Substitutions in a minibinder against the NBR1 PB1 domain

The target was the PB1 domain of rat Next to BRCA1 gene 1 protein (NBR1): QVTLNVTFKNETQSFLVSDPENTTWADVEAMVKVSFDLNTIQIKYLDEENEEISINSQGEYEEALKMANIKQGNQLQMQVHEG

The starting binder was a 94-residue minibinder: SEELERRLKELSIEGARMILEAVKEGDADKQYKKMMEFHEIMKGSEEKASERQKAELKELFSLLAELHMALKYDRSKIPEIKERAEALLKKIKQ

This is the structural model for those sequences.
């Protein structure tokens, strides 16, 4: 499982994804949009050096999950930008 | 305004009831469709809502999103979501 710690402005919500290997990026993006009451969003995650990396596809999401598993204890720090 | 507050209350009750009906139906695809339609109707409402209604809307939107993920990927979370939706509905109606 993986915990997504998602921050929009100064509000952080944590989402437990029980089965990350079978969960689509499309569903994660929809969850974030609805939970924060947003429409057009850009989601980025923080790598081990705290640099922002954009997620724009299933493949990029899967790379973020690998980094979280190997280097961050199955935690992923995500930033949401509107627009 | 008093009219906006009334309309948001009615829509929030509808949203909470929609959650409870989706729990009974157990159909992730139907719930997703209704969730996205409801989100489209309600977008921008949180910003305009009173502080009380903002808190209620935040919980409502979180429950909608969590329910979709639970129905599709982890049904063990559904009892907790149901209890939270029931509590939210009572709170909204007060």
């Amino acid at each position: 499982q993986v915990t997504l710690n998602v921050t929009f402005k100064n509000e952080t919500q944590s989402f437990l994804v029980s089965d990350p290997e079978n969960t689509t990026w499309a569903d994660v993006e929809a969850m974030v949009k609805v939970s924060f009451d947003l429409n057009t969003i850009q989601i980025k995650y923080l790598d081990e050096e705290n640099e922002e990396i954009s997620i724009n596809s299933q493949g990029e999401y899967e790379e973020a999950l690998k980094m979280a598993n190997i280097k961050q204890g199955n935690q992923l720090q995500m930033q949401v930008h509107e627009g | 305004s008093e009219e906006l507050e009334r309309r948001l209350k009615e829509l929030s009750i509808e949203g909470a009831r929609m959650i409870l009906e989706a729990v009974k139906e157990g159909d992730a695809d139907k719930q997703y469709k209704k969730m996205m339609e409801f989100h489209e109707i309600m977008k921008g409402s949180e910003e305009k809502a009173s502080e009380r209604q903002k808190a209620e809307l935040k919980e409502l939107f979180s429950l909608l999103a969590e329910l979709h993920m639970a129905l599709k990927y982890d049904r063990s979370k559904i009892p907790e979501i149901k209890e939270r939706a029931e509590a939210l509905l009572k709170k909204i109606k007060q």

All structures and binding changes described here were computed from modelled interfaces, not measured.

The first candidate, K54R+A55E, was predicted to improve binding to the target. Neither position, both in binder helix 3, made a steady target contact before or after. Elsewhere, the binder's loop residue Glu46 settled against target Asp37 and gained a backbone hydrogen bond to it, though it also approached the like charge of target Glu11. Binder Tyr32 eased away from target Ala30. The benefit may have been indirect, and neither substitution could be credited alone. Both were carried forward.

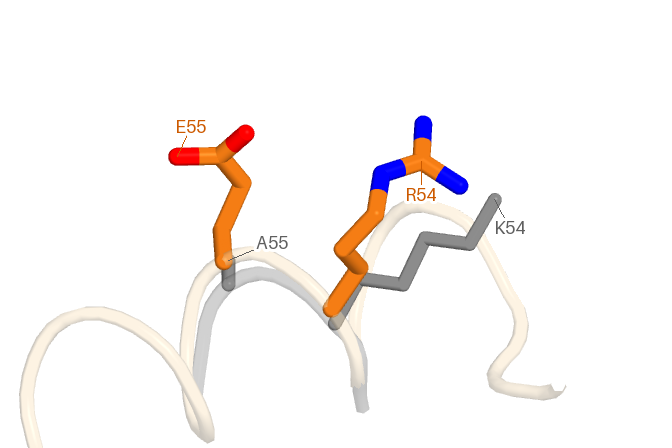
K54R+A55E, with old side chains gray and new ones orange; target residues, blue in the close-ups, are too distant to appear here. Here and below, any dashes link polar atoms that lie close in one sampled model; some don't hold up in repeat predictions, and the text doesn't count them.

Y73H was computed to be strongly unfavorable for binding. Tyr73, in binder helix 3, had rested against target Asn22, Thr23 and Asp27, hydrogen bonding to Asp27 and the Thr24 backbone. With histidine, the binder could not be placed reliably. The shorter side chain probably could not span the same partners.

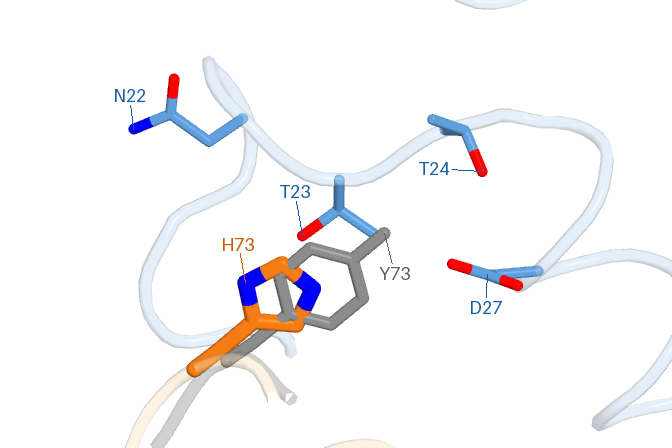
Y73H laid onto the earlier pose, with target Asn22, Thr23, Thr24 and Asp27.

The H68Y candidate was classed as sharply affinity-reducing in the prediction. His68 of binder helix 3 had lain against target Asp27, and tyrosine left no dependable binding arrangement. Its longer, hydroxyl-tipped ring may have fitted poorly there.

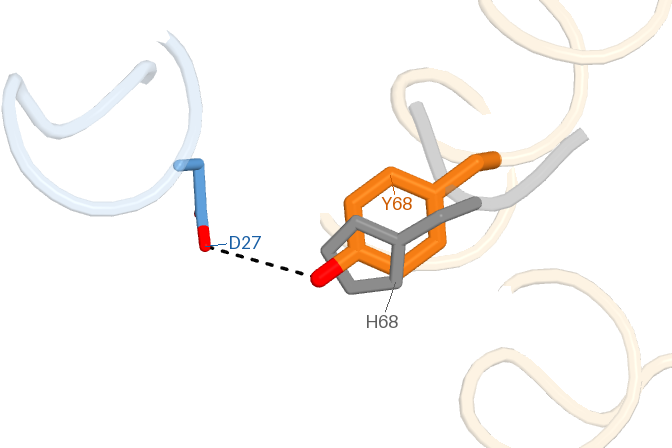
H68Y beside target Asp27.

With K77L, the modelled association seemed to hold. Lys77, in binder helix 4, had hydrogen bonded to the backbone of target Leu16, whereas leucine only grazed target Ser18. Binder Glu46 also lost its packing and backbone bond with target Asp37. These contacts appeared dispensable, but the substitution brought no gain and Lys77 stayed.

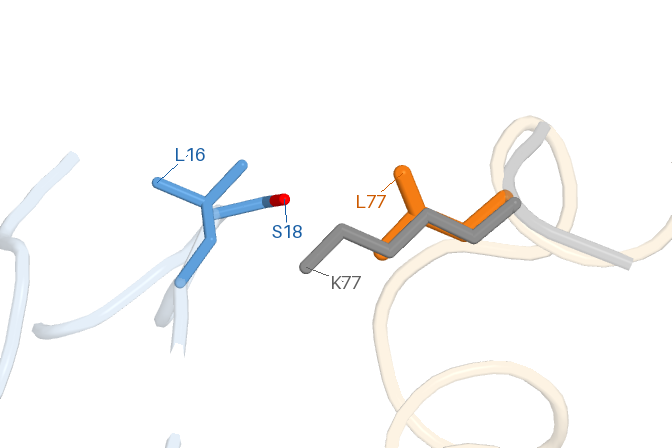
K77L with target Leu16 and Ser18.

My read on S45P+D74L was a large predicted loss in affinity. Both positions lay in binder loops, where Ser45 had brushed target Asp37 and Asp74 had leaned on target Ser18 and hydrogen bonded to it. The new complex was too uncertain to interpret. Proline restricts the backbone and a leucine side chain cannot hydrogen bond, so either could have been responsible.

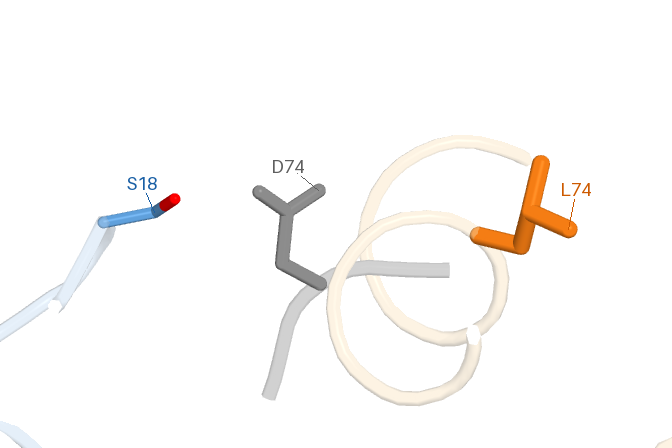
D74L laid onto the earlier pose, with target Ser18.

For M69V+Y73T, the prediction was a severe impairment of binding. Binder Met69 had lain across target Asp27 and Met31, one helical turn from the binder's Tyr73 and its hydrogen bonds. No convincing placement remained. Two short, beta-branched residues presumably lacked reach and may have suited the helix less well, although their effects could not be separated.

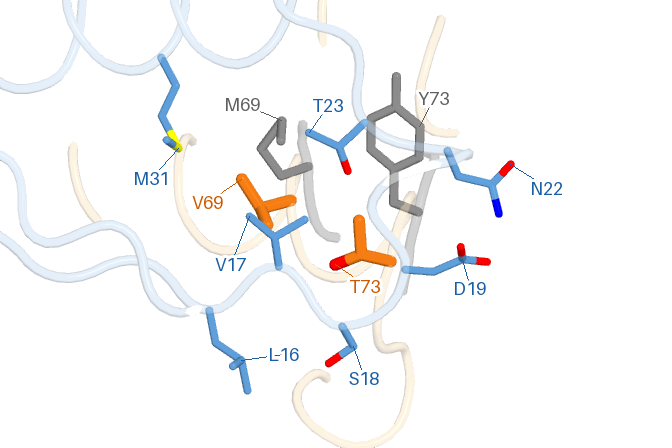
M69V+Y73T with nearby target residues, including Asn22, Thr23 and Met31.

F61I was highly unfavorable for predicted binding. Phe61, in binder helix 3, had covered target Val34, Ser35 and Asp37 at the end of a target helix. Isoleucine left the binder's position unresolved, suggesting that hydrophobicity alone was insufficient and the broad, flat ring mattered.

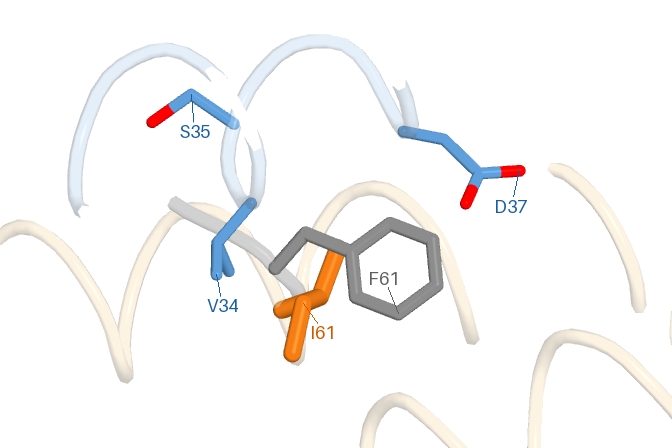
F61I with target Val34, Ser35 and Asp37.

The prediction put H39Y+A65M in the strongly affinity-reducing class. His39, in binder helix 2, had contacted target Val34 and hydrogen bonded to the backbone of target Leu38. Ala65, in binder helix 3, had nestled against target Met31 and Val34. The pair yielded no trustworthy complex. Both substitutions added bulk around Val34, so crowding was plausible, but I could not assign it to either.

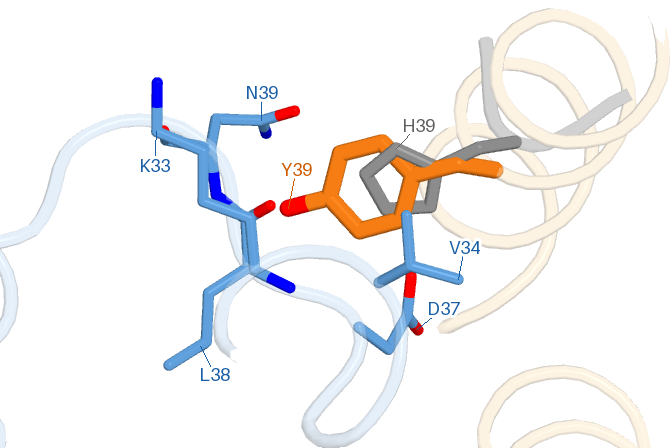
H39Y laid onto the earlier pose, with target residues including Val34, Asp37 and Leu38.

With Y73V, the computed association seemed to deteriorate badly. Valine offered neither the ring that had met target Asn22, Thr23 and Asp27 nor a hydroxyl for hydrogen bonding, and the binder found no well-defined seat. As with histidine, lost reach was a likely cause.

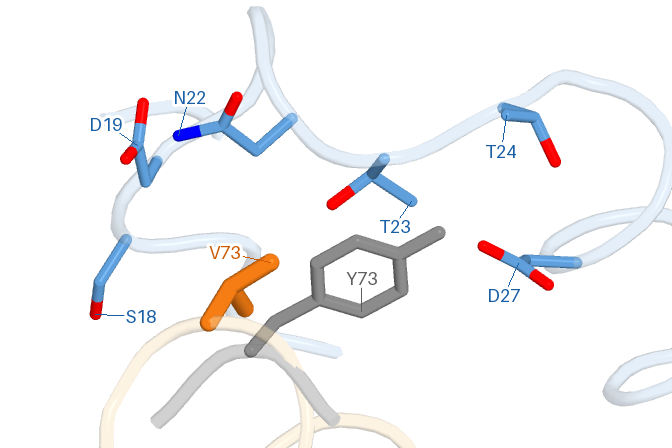
Y73V with target residues including Asn22, Thr23, Thr24 and Asp27.

I read K58Y as a major loss in predicted affinity. Lys58 of binder helix 3 had formed a salt bridge with Glu11 on a target strand. With tyrosine, the docking became uncertain, plausibly because a neutral ring could not replace that charge pairing.

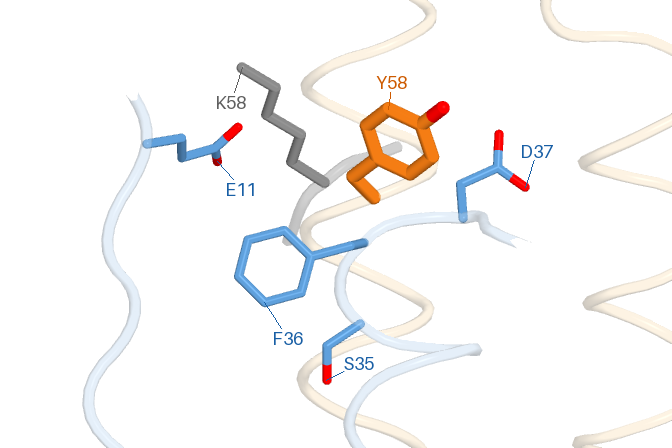
K58Y laid onto the earlier pose, with target Glu11, Ser35, Phe36 and Asp37.

H39E was expected to impair binding greatly. The binder histidine's contacts with target Val34 and the Leu38 backbone gave way to an unreliable model. Glutamate would bring negative charge near target Asp37, and its carboxylate cannot donate a hydrogen bond. Either could have contributed, so bulk was probably not the only concern at this position.

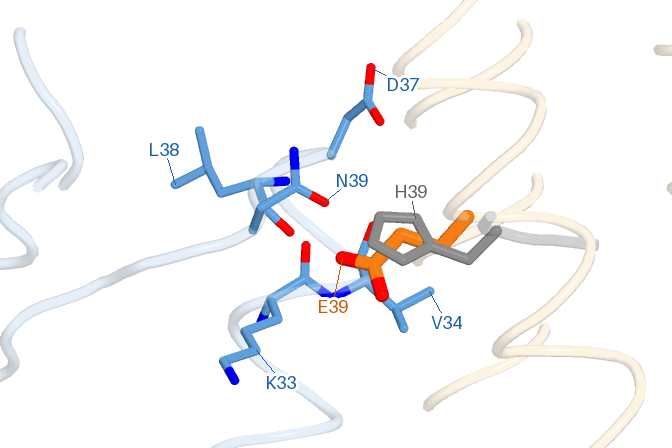
H39E laid onto the earlier pose, with target residues including Val34, Asp37 and Leu38.

Y32W came out as very unfavorable for modelled binding. In the best design so far, Tyr32 of binder helix 2 only skimmed target Ala30, yet tryptophan left no credible bound arrangement. That faint contact did not explain so large an effect.

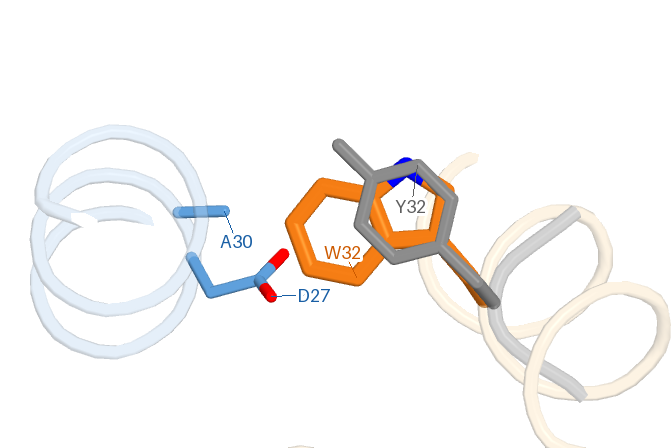
Y32W laid onto the earlier pose, with target Asp27 and Ala30.

The E46R+Y73R candidate was predicted to be strongly affinity-reducing. Binder Glu46 had sat near target Glu11 and Asp37, touching and backbone bonding to the latter, while binder Tyr73 had engaged target Asp27 and the loop before it. Arginines might seem suited to these acidic surroundings, but no clear binding mode emerged. Given the single substitutions at 73, losing the tyrosine could have sufficed, and the effect of E46R remained unknown.

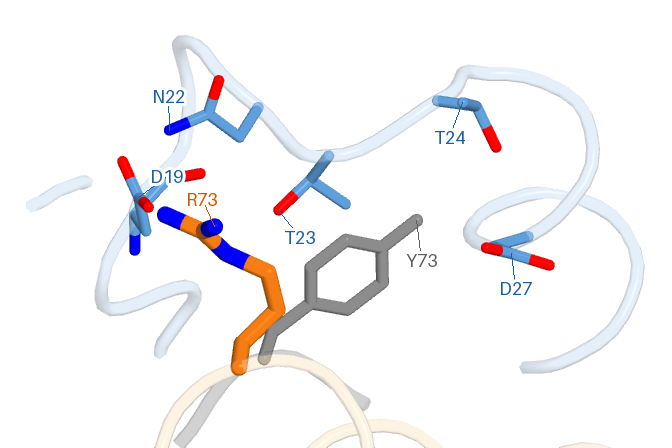
Y73R laid onto the earlier pose, with target Asp19, Asn22, Thr23, Thr24 and Asp27.

With K58N, the predicted association seemed to weaken drastically. Asparagine, short and neutral, could not keep the salt bridge to target Glu11, and the binder's placement was again doubtful. Both an aromatic and a small polar replacement had now fared poorly, which pointed to lysine's charge and reach.

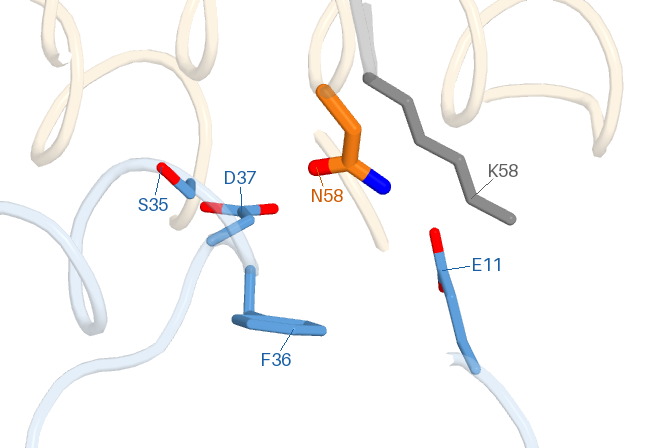
K58N laid onto the earlier pose, with target Glu11, Ser35, Phe36 and Asp37.

My read on H68F was a gain in predicted affinity. Phenylalanine lay against target Asp27 as histidine had, while binder Glu46 lost its packing and backbone bond with target Asp37. No new contact explained the gain, though the larger, nonpolar ring may have packed more snugly. The contrast with H68Y implicated tyrosine's hydroxyl, the only difference between those two side chains. H68F joined K54R+A55E in the best design so far.

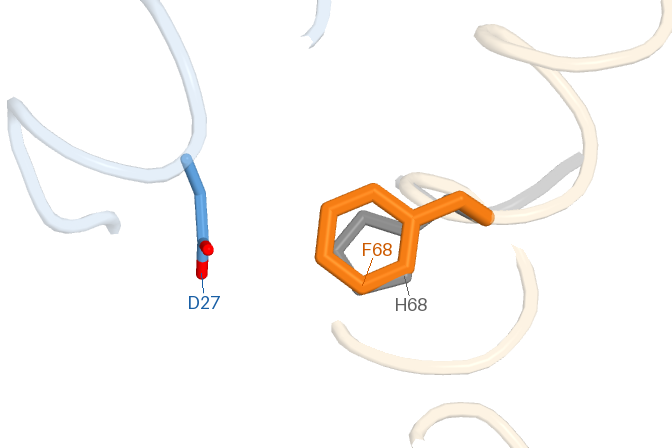
H68F beside target Asp27.

Y73V, tried on this new background, gave a large computed impairment of binding. Without the tyrosine's contacts to target Asn22, Thr23, Thr24 and Asp27, the complex was once more poorly defined. Binder Phe68 evidently could not compensate, and Tyr73 stayed.

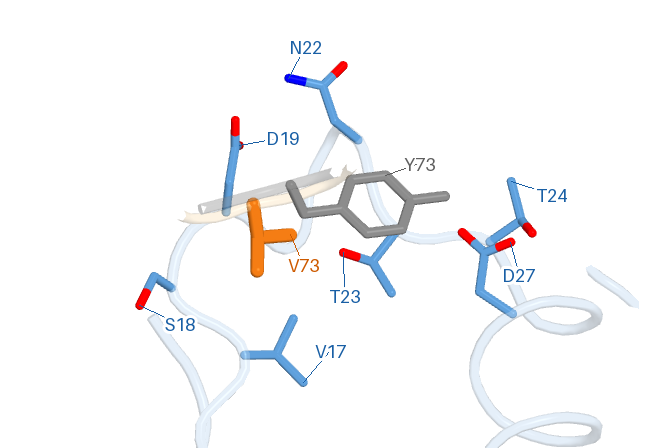
Y73V with surrounding target residues, including Asn22, Thr23, Thr24 and Asp27.

S62R was favorable for predicted binding. Ser62, in binder helix 3, had hydrogen bonded to target Gln13. Arginine kept that partner, added a hydrogen bond to the backbone of target Ser14 and lay against target Phe15. Its length and hydrogen-bond donors probably suited this strand, which offered both backbone polar groups and an aromatic surface. The substitution was kept.

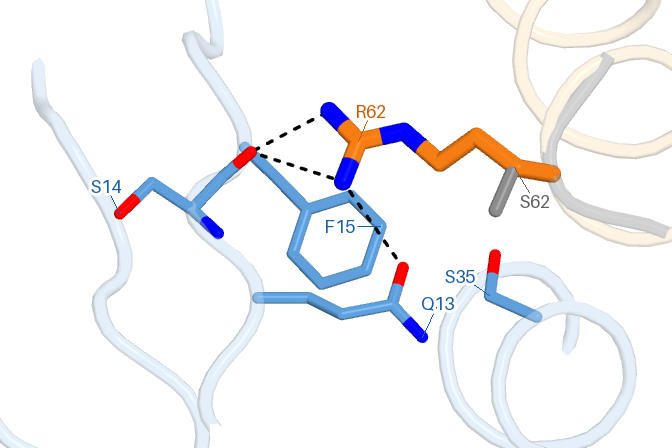
S62R with target Gln13, Ser14, Phe15 and Ser35.

The best design overall carried K54R+A55E+S62R+H68F. It had a confidently modelled interface and was predicted to bind far better than the start. Its sequence was: SEELERRLKELSIEGARMILEAVKEGDADKQYKKMMEFHEIMKGSEEKASERQREELKELFRLLAELFMALKYDRSKIPEIKERAEALLKKIKQ

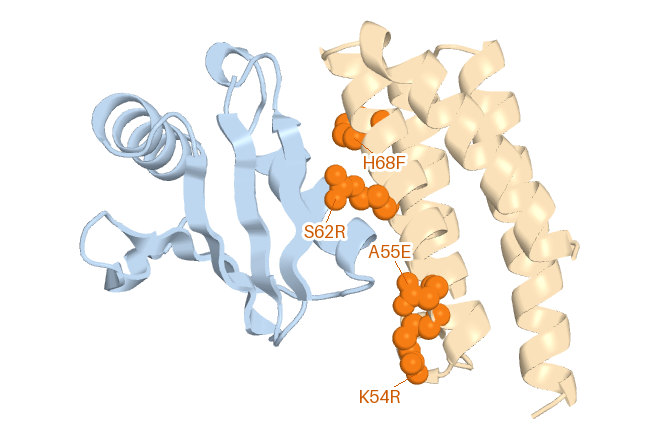
The final complex, with the target pale blue, the binder pale orange and the side chains of K54R+A55E+S62R+H68F as orange spheres.

Taken together, the predictions favored a binder that laid helix 3 along the target helix bearing Asp27, Met31 and Val34. Around target Asp27, they favored tyrosine at binder position 73 for both packing and hydrogen bonds, and a ring without a hydroxyl at 68. Binder Met69 and the Lys72 salt bridge completed that patch, though neither was tested alone. Around target Val34 and Asp37, they favored the binder's aromatic Phe61 and hydrogen-bonding His39, accompanied by Met35 and the small Ala65. Toward the target strand, they preferred long, positively charged binder side chains, with Lys58 facing target Glu11 and Arg62 reaching target Gln13 through Phe15, although the Lys58 salt bridge was not evident in the final model. Binder Arg54 and Glu55 helped as a pair without steady target contact, and position 77 tolerated leucine.

The predictions argued against shortening binder Tyr73, neutralizing Lys58, trading Phe61 for a branched aliphatic residue, or placing glutamate at 39, tyrosine at 68 or tryptophan at 32. They also disfavored S45P+D74L and H39Y+A65M, although only as pairs.